The target is nitrogen regulation protein C from Alcaligenaceae, possibly one domain of it, with the sequence MKTNSFNKKQATEKHVKANKADEENKLTNKNRPFTMDLMTNREREIFLLIKKGLTSKECAIALDLSVRTVEVHRTNLIQKYNVKNIVELVFRINQEERIKNKHP
The starting binder, a nanobody, has the sequence QVQLVESGGGLVQAGGSLRLSCVVSGSFSLALRQGWYRQAPGKQRELVAAIIVLGILRYVDSVKGRFTISKDNAKKTVYLQMNSLKPEDTADYFCNLKLGGPSGEDVWGQGTQVTVSS

A model of the two together, with the target as the first chain:
């Protein structure tokens, strides 16, 4: 009497539907992963230099690019990750890396 | 104040090997790019290999697979290992250091001659 009633409640489609809707909402709300895997090779190089504290001019010197080219890549990164600025991107990438290191 | 002294050049037969060294003296805050350039008689100076900050490596296509750039931070020395040398590698080889900061200094060594005989 007791266990049959409880098992049917737990097996209801309400639990399955709620989980599926939550996963779809996360994807459609642009909760994309903040990993460097989404960067092009050039974007990754520039991002890592910016993380080290280099200016756009210093990045240009290091990579033998124009400053304008570096700034285009910065803009592309901001748009790709839908962040307000590079500082937010650094923060979110670092945060995601800590989560990844906890769950190898 | 920052100075670069190259060594290791000389005469070598084709197919041979040389290792160039560049000792860096003086104090600086950040090296954006450390590298080797070369200039053959009548030619413009060209990049051979570079170490970019964070350890990114660059090579001119003609030396890929034959030359290896490296550094030893404890000795403040940048190396160019040159294997399978060819007569077209004959040139003066120059160490270069590009610094960050307001001045953005571009420092050069005096050069070391490499001559590859056929």
Every structure and every binding effect described here is a computational prediction, not a measurement.

The first mutant carries I52W/I56L, both in CDR2 of the nanobody, with residues counted sequentially along each chain. In the starting design, the baseline at this point, Ile52 packs on the target's Ala62 and Leu63, while Ile56 rests against its Glu45. The model says I52W/I56L greatly weakens the interface with the target, so the baseline stands. Neither new side chain is placed with confidence. One plausible reason is size, since tryptophan is far bulkier than the isoleucine it replaces.

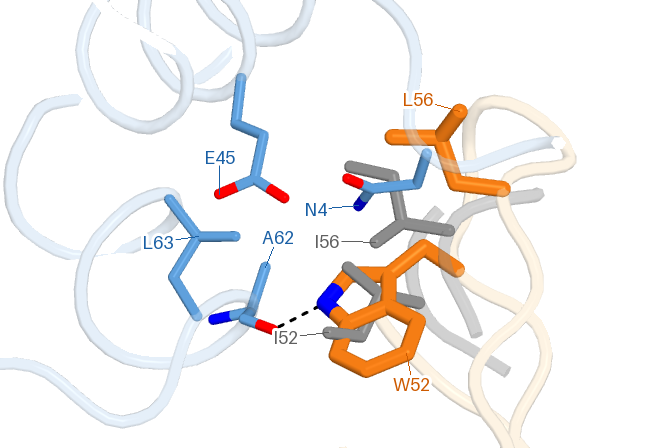
Close-up of I52W/I56L, with the old side chains in gray, the new ones in orange and the target's Asn4, Glu45, Ala62 and Leu63 in blue. Throughout, dashed lines are the polar contacts of just the one model drawn; only those that persist from model to model count as bonds in the text.

The next mutant combines R33Y in CDR1 with L54F in CDR2. Arg33 makes only marginal contact with the target's Ile61, Ala62, Leu63 and Asp64, whereas Leu54 packs firmly on Leu48, Leu49 and Lys52. The predicted affinity class for R33Y/L54F is compromised, and the baseline is kept. The model settles on no reliable position for either aromatic ring. Phenylalanine may simply be too large for the space that Leu54 occupies, though the pair is not tested separately.

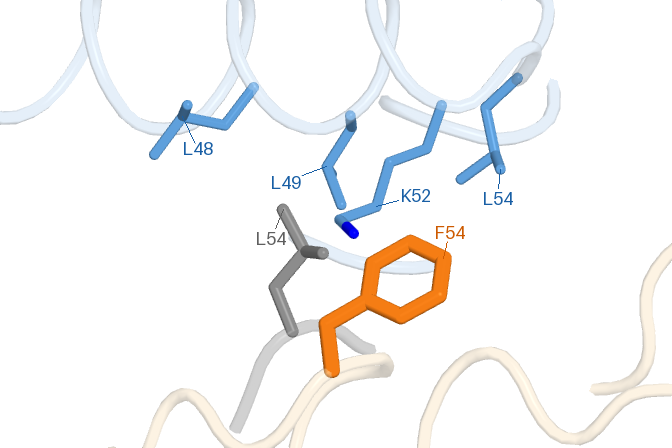
Close-up of L54F beside the target's Leu48, Leu49, Lys52 and Leu54.

I52R/R58M changes two CDR2 residues. Ile52 again starts out against the target's Ala62 and Leu63. Arg58 forms a salt bridge with Glu45, although it also lies close to Arg42, which carries the same charge. The computed annotation is that I52R/R58M makes the binder bind the target much worse, and the baseline does not change. No trustworthy placement emerges for Arg52 or Met58. The likely difficulty is a charged side chain at position 52, where the neighbours are oily.

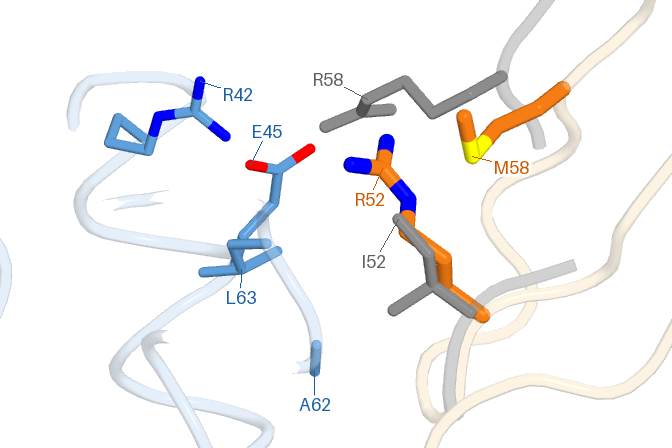
Close-up of I52R/R58M with the target's Arg42, Glu45, Ala62 and Leu63.

The L30K/L54V mutant alters CDR1 and CDR2 together. Leu30 only grazes the target's Lys52 and Leu54, and Leu54 of the binder packs on Leu48, Leu49 and Lys52. For this variant, we would expect binding to be stronger than the baseline's, so Lys30 and Val54 are carried forward. Val54 keeps Leu49 and Lys52 but drops Leu48, and Lys30 finds no lasting partner. Val53 also loses its packing on Leu49, and the backbone of Gly101 loses its hydrogen bond to Glu58. The contacts therefore do not explain the predicted gain.

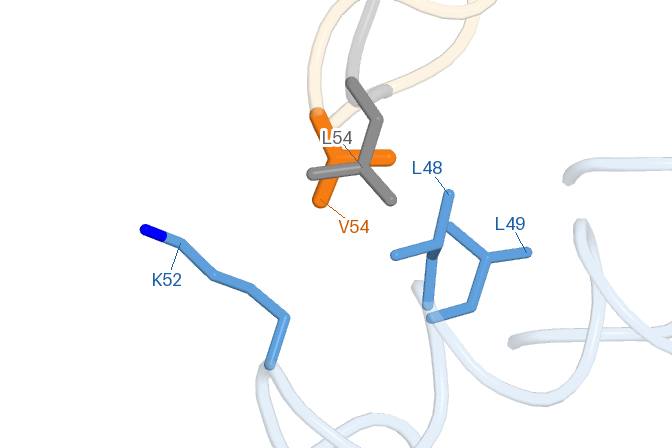
Close-up of L54V with the target's Leu48, Leu49 and Lys52.

I52L/L57P/G104I follows, with two mutations in CDR2 and one in CDR3. Ile52 packs on the target's Ala62 and Leu63, Leu57 has no stable contact, and Gly104 just brushes Ile61. The triple mutant should bind the target far more tightly than the baseline, and all three mutations are kept. Leu52 now reaches Leu49 as well, and Ile104 packs on Ile61; Pro57 still touches nothing steadily. Elsewhere, the Lys30 side chain hydrogen-bonds to the backbone of Gly53, Arg33 forms a salt bridge with Asp64, and Arg58 exchanges its salt bridge with Glu45 for a hydrogen bond to the backbone of Leu63. Leu32 gives up Ala62. The added oily contact probably helps, but the three mutations cannot be ranked.

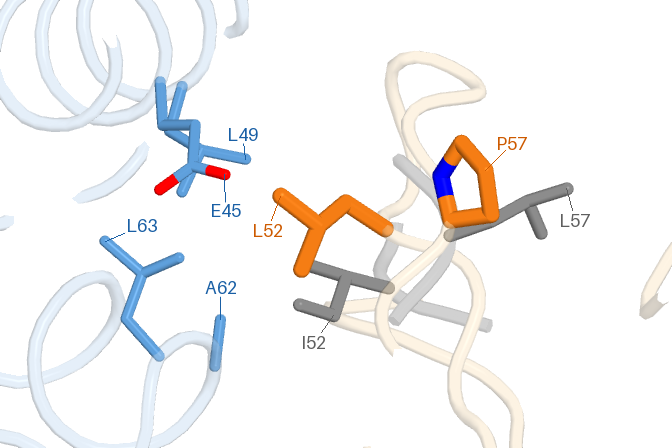
Close-up of I52L/L57P with the target's Glu45, Leu49, Ala62 and Leu63.

L52K/I56L returns to CDR2. In the new baseline, Leu52 packs on the target's Leu49, Ala62 and Leu63, and Ile56 on Glu45. The model says L52K/I56L severely weakens the interface, and the mutant is set aside. Both replacements lack a dependable position. As with Arg52 earlier, a positive charge appears ill suited to the oily surroundings of position 52.

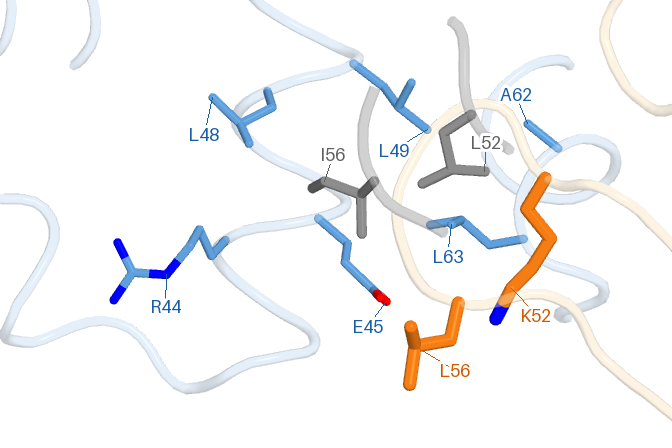
Close-up of L52K/I56L with the target's Arg44, Glu45, Leu48, Leu49, Ala62 and Leu63.

The L32H/R33H/G101N mutant touches CDR1 twice and CDR3 once. Leu32 packs on the target's Leu54, Glu58 and Ile61. Arg33 packs on Ala62, hydrogen-bonds to that residue's backbone and forms a salt bridge with Asp64, while the backbone of Gly101 hydrogen-bonds to Glu58. The predicted affinity class is badly compromised, leaving the baseline in place. None of the three new residues is modelled with confidence. Part of the cost may come from placing polar histidine where Leu32 meets Leu54 and Ile61.

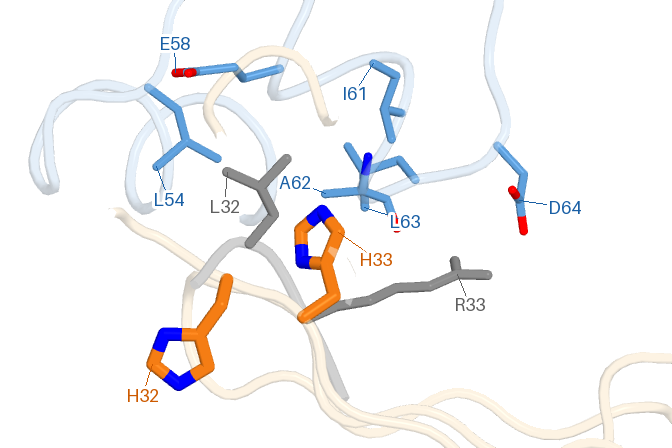
Close-up of L32H/R33H, laid onto the earlier design's pose, with the target's Leu54, Glu58, Ile61, Ala62, Leu63 and Asp64.

L32Q/L52I pairs a CDR1 mutation with the return of isoleucine at position 52. Leu32 covers the target's Leu54, Glu58 and Ile61; Leu52 covers Leu49, Ala62 and Leu63. By the computed annotation, L32Q/L52I makes the binder bind the target much worse, and the baseline is retained. Neither residue has a reliable modelled position. Glutamine is polar and fits poorly with the oily part of Leu32's surroundings, which is a reasonable but unisolated explanation.

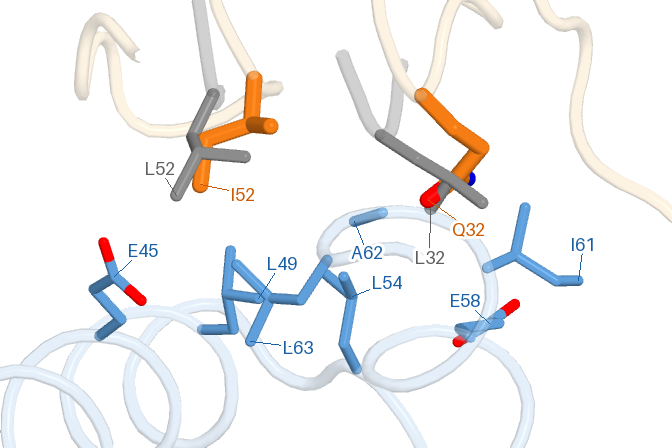
Close-up of L32Q/L52I with the target's Glu45, Leu49, Leu54, Glu58, Ile61, Ala62 and Leu63.

In L52A/I104V, two oily residues are trimmed. Leu52 packs on the target's Leu49, Ala62 and Leu63, and Ile104 on Ile61. For this variant, we would expect binding to be far weaker than the baseline's, so neither mutation is adopted. Ala52 holds on to Ala62 alone, whereas Val104 still packs on Ile61. Arg58 regains its salt bridge with Glu45, but Arg33 loses both its hydrogen bond to the backbone of Ala62 and its salt bridge with Asp64. The contacts point towards position 52, where alanine is probably too short to cover the same surface.

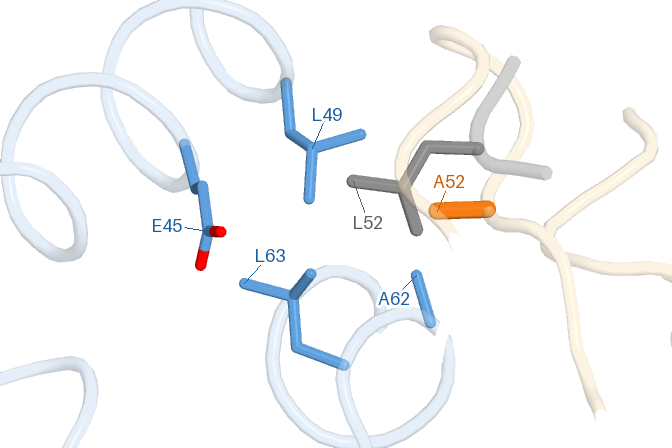
Close-up of L52A with the target's Glu45, Leu49, Ala62 and Leu63.

R33K/L52D exchanges one basic residue for another and places an acid in CDR2. Arg33 engages the target's Ala62 and Asp64, and Leu52 packs on Leu49, Ala62 and Leu63. The mutant should bind the target much less tightly than the baseline, which remains unchanged. Lys33 keeps its packing on Ala62 and its salt bridge with Asp64, and its hydrogen bond shifts to the backbone of Ile61. Lys30 gains packing on Leu54. Asp52, however, hardly meets its former partners, which suggests that a charged acid is a poor substitute for leucine there.

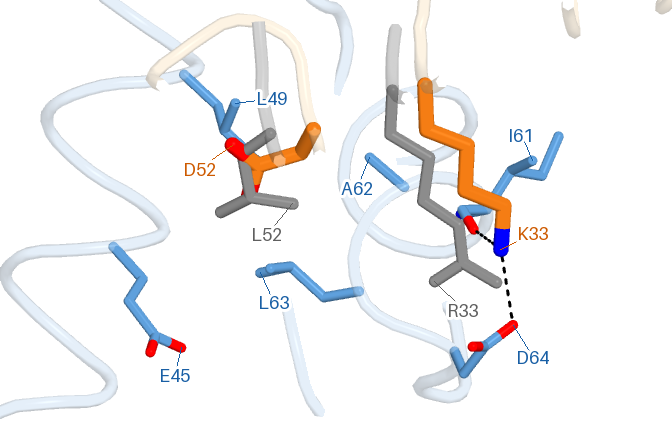
Close-up of R33K/L52D with the target's Glu45, Leu49, Ile61, Ala62, Leu63 and Asp64.

G100N/G101D modifies two neighbouring glycines in CDR3. Gly100 lies at the edge of contact with the target's Glu58, and the backbone of Gly101 hydrogen-bonds to that same residue. The model says G100N/G101D weakens the interface, and the baseline carries on. Asn100 packs on Glu58 and hydrogen-bonds to it, but Asp101 has no stable contact. Lys98 gains a salt bridge with Asp64 and Leu32 gains Ala62, while Lys30 loses Gly53, Arg33 loses its packing on Ala62 and Leu52 loses Leu49. Replacing flexible glycine at 101 may be what costs the backbone hydrogen bond.

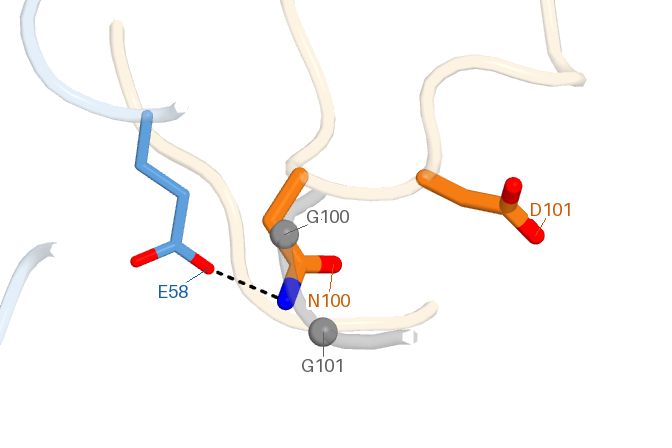
Close-up of G100N/G101D with the target's Glu58.

The I56L/G100Y mutant spans CDR2 and CDR3. Ile56 packs on the target's Glu45, and Gly100 has only slight contact with Glu58. The predicted affinity class is heavily compromised, so both original residues stay. Yet Leu56 packs on Leu48 in addition to Glu45, and Tyr100 packs on Glu58. Against these gains, Lys30 loses its hydrogen bond to the backbone of Gly53, Leu32 its packing on Glu58, and Leu52 its packing on Leu49. These exchanges do not clearly account for so large a predicted drop.

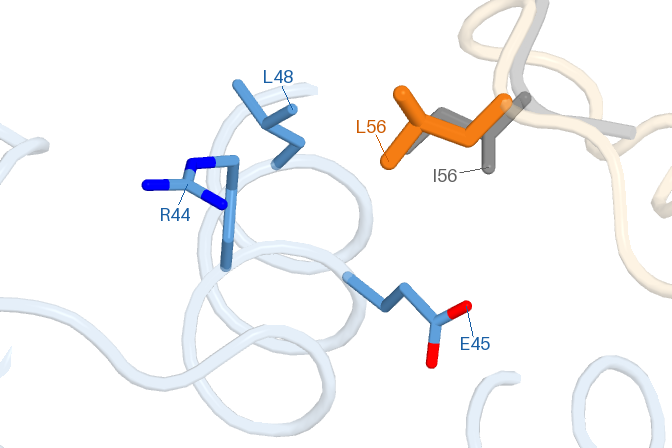
Close-up of I56L with the target's Arg44, Glu45 and Leu48.

K30H/L32K/G100N places two mutations in CDR1 and one in CDR3. Lys30 forms a salt bridge with the target's Glu58 and hydrogen-bonds to the backbone of Gly53. Leu32 packs on Leu54, Glu58 and Ile61, and Gly100 is a marginal neighbour of Glu58. The computed annotation is that the triple mutant makes the binder bind the target much worse, and the baseline holds. No new side chain has a well-defined place. A charged lysine at position 32 probably sits badly against Leu54 and Ile61, though the other mutations may contribute.

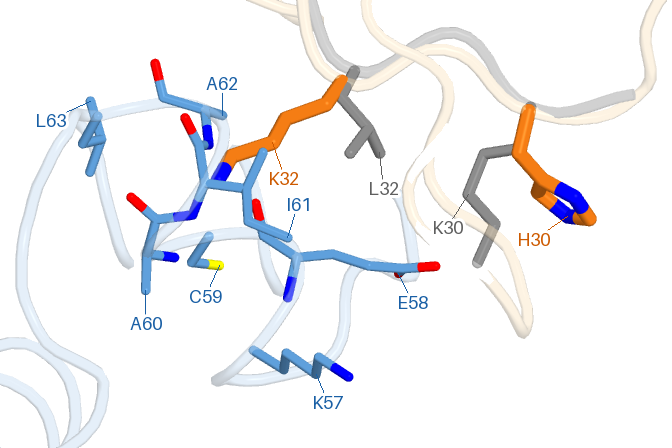
Close-up of K30H/L32K, laid onto the earlier design's pose, with the target's Lys57, Glu58, Cys59, Ala60, Ile61, Ala62 and Leu63.

V54K/I104P alters CDR2 and CDR3. Val54 packs on the target's Leu48, Leu49 and Lys52, while Ile104 packs on Ile61. For V54K/I104P, we would expect binding to be far weaker than the baseline's, and the mutant is discarded. The model cannot place either replacement securely. Lys54 would bring a positive charge towards the target's own Lys52, a likely source of repulsion, but the proline is not tested apart from it.

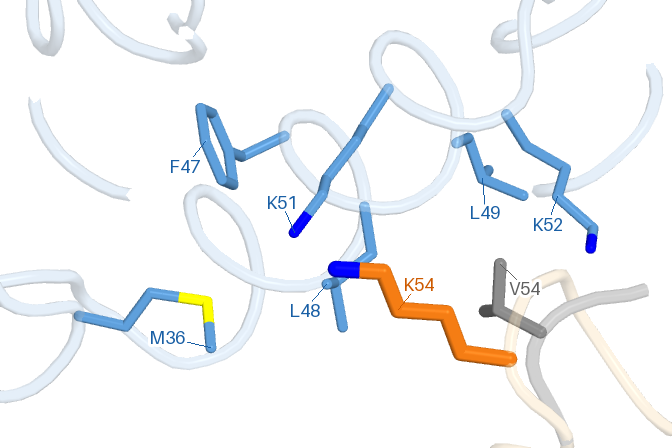
Close-up of V54K, laid onto the earlier design's pose, with the target's Met36, Phe47, Leu48, Leu49, Lys51 and Lys52.

K30N/G101N puts asparagine in both CDR1 and CDR3. Lys30 holds the target's Glu58 through a salt bridge and the backbone of Gly53 through a hydrogen bond; Gly101 uses its own backbone to hydrogen-bond to Glu58. The double mutant should bind the target less tightly than the baseline, which is therefore kept. Asn30 has no steady partner, and Asn101 merely skims Ile61. Lys98 gains Ile61 and Asp64, and Ile56 gains Leu48, but Arg33 loses packing on Ala62, Leu52 on Leu49 and Val53 on Lys52. Neutral asparagine cannot replace the lysine's salt bridge, which may explain part of the loss.

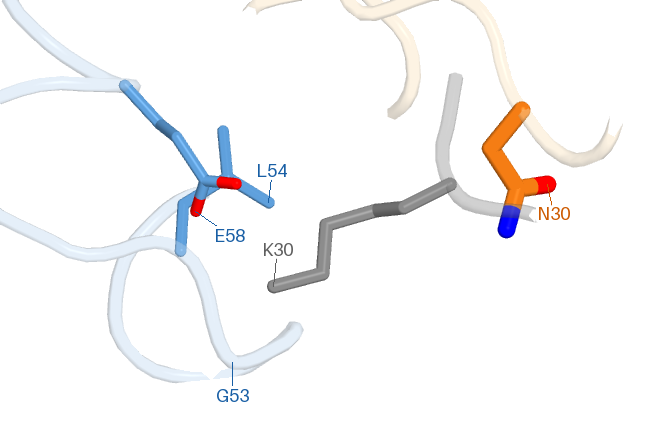
Close-up of K30N with the target's Gly53, Leu54 and Glu58.

K30Y/K98Y/I104D changes one CDR1 residue and two in CDR3. Lys30 is bonded to the target's Gly53 backbone and Glu58, Lys98 comes only slightly into contact with Ile61, and Ile104 packs on Ile61. The model says K30Y/K98Y/I104D drastically weakens the interface, so the baseline persists. All three replacements lack a confident position. Tyrosine, like asparagine, has no positive charge to offer Glu58, which may be one factor among several.

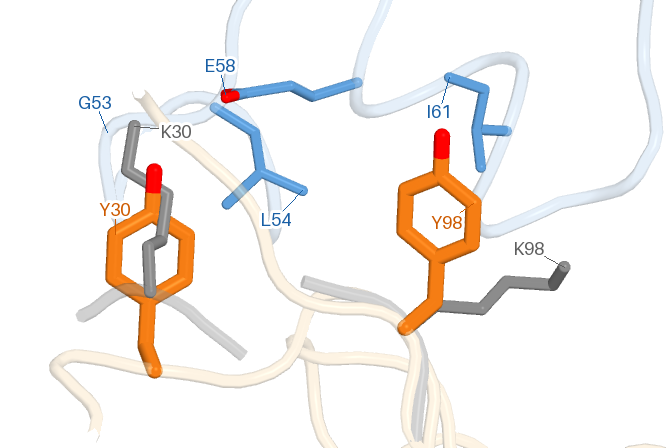
Close-up of K30Y/K98Y, laid onto the earlier design's pose, with the target's Gly53, Leu54, Glu58 and Ile61.

L32N/R33V/R58L removes one oily and two basic side chains. Leu32 packs on the target's Leu54, Glu58 and Ile61, and Arg33 engages Ala62 and Asp64. Arg58 packs on Leu63 and hydrogen-bonds to its backbone, with Arg42 close by. The predicted affinity class is severely compromised, and none of the mutations is taken up. The model finds no convincing arrangement for them. Leucine at position 58 cannot make the arginine's hydrogen bond, a possible contribution to the loss.

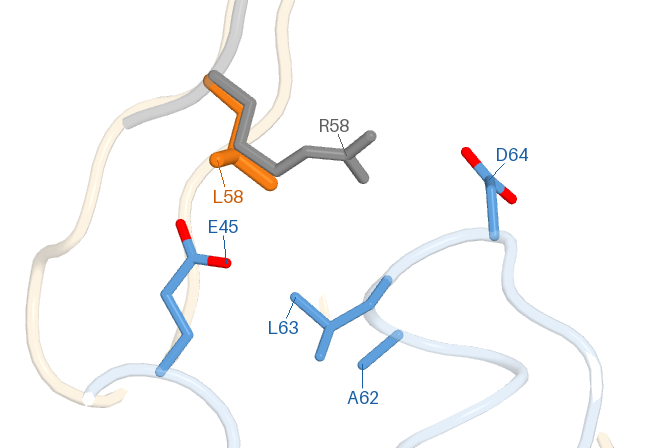
Close-up of R58L, laid onto the earlier design's pose, with the target's Glu45, Ala62, Leu63 and Asp64.

R33A/D106Q shortens a CDR1 side chain and neutralizes an acid in CDR3. Arg33 packs on the target's Ala62, hydrogen-bonds to its backbone and forms a salt bridge with Asp64; Asp106 has no stable contact. The computed annotation is that R33A/D106Q makes the binder bind the target better, and both mutations join the baseline. Ala33 still packs on Ala62, and Gln106 lightly meets Ile61. The framework residue Tyr37 now packs on Asp64 and hydrogen-bonds to it, and Arg58 recovers its salt bridge with Glu45. Leu32 loses Ile61, Ile56 loses Glu45, and Arg58 loses the backbone of Leu63. The smaller alanine may leave room for Tyr37 to take over at Asp64.

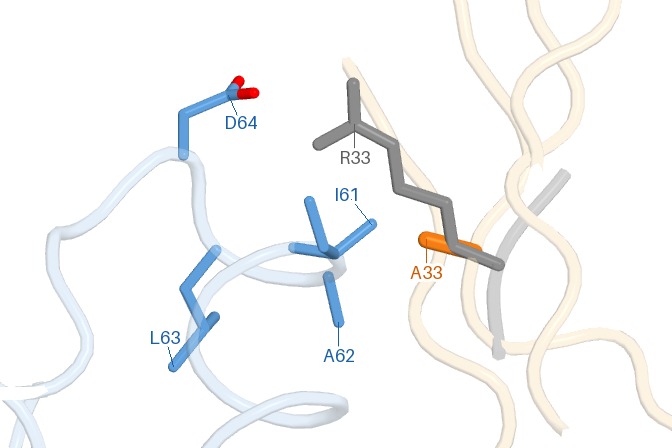
Close-up of R33A with the target's Ile61, Ala62, Leu63 and Asp64.

This last mutant is the best design overall, predicted to bind far better than the starting one, and its sequence is QVQLVESGGGLVQAGGSLRLSCVVSGSFSKALAQGWYRQAPGKQRELVAAILVVGIPRYVDSVKGRFTISKDNAKKTVYLQMNSLKPEDTADYFCNLKLGGPSIEQVWGQGTQVTVSS

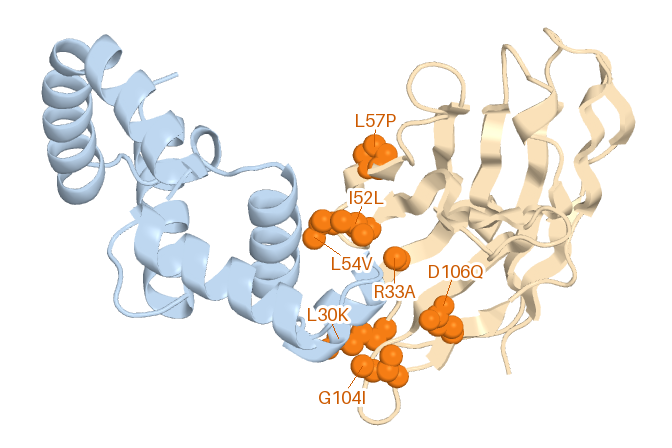
The whole final complex, with the target in pale blue, the binder in pale orange and the side chains that differ from the start shown as orange spheres.

Taken together, the predictions favor a binder that sets an oily CDR2 against the target's Leu48, Leu49, Ala62 and Leu63 and surrounds it with a few well-matched charges. Position 52 is the most thoroughly explored. Leucine is favored there, while lysine, arginine, aspartate, alanine and tryptophan all appear in mutants predicted to be much worse, as does a return to isoleucine. Position 54 seems to suit compact valine better than phenylalanine or lysine. At position 56, isoleucine is the safer choice, since leucine occurs only in losing combinations, though never alone.

In CDR1, position 32 calls for leucine against Leu54 and Glu58; histidine, glutamine, lysine and asparagine all accompany large predicted losses. Position 30 favors lysine, which pairs with Glu58. Position 33 accepts alanine when Tyr37 can engage Asp64, so a charge there is not essential. Arg58 is worth keeping for Glu45 and Leu63, despite the nearby Arg42, as is Lys98 for Asp64. In CDR3, isoleucine at 104 packs on Ile61, and glycine at 101 preserves a backbone hydrogen bond to Glu58. Larger residues at 100 gain contact with Glu58 without any predicted benefit. The main things to avoid are charges at position 52, polar side chains at 32 and bulk at 54. Because every mutant combines several mutations, these remain leanings, not isolated effects.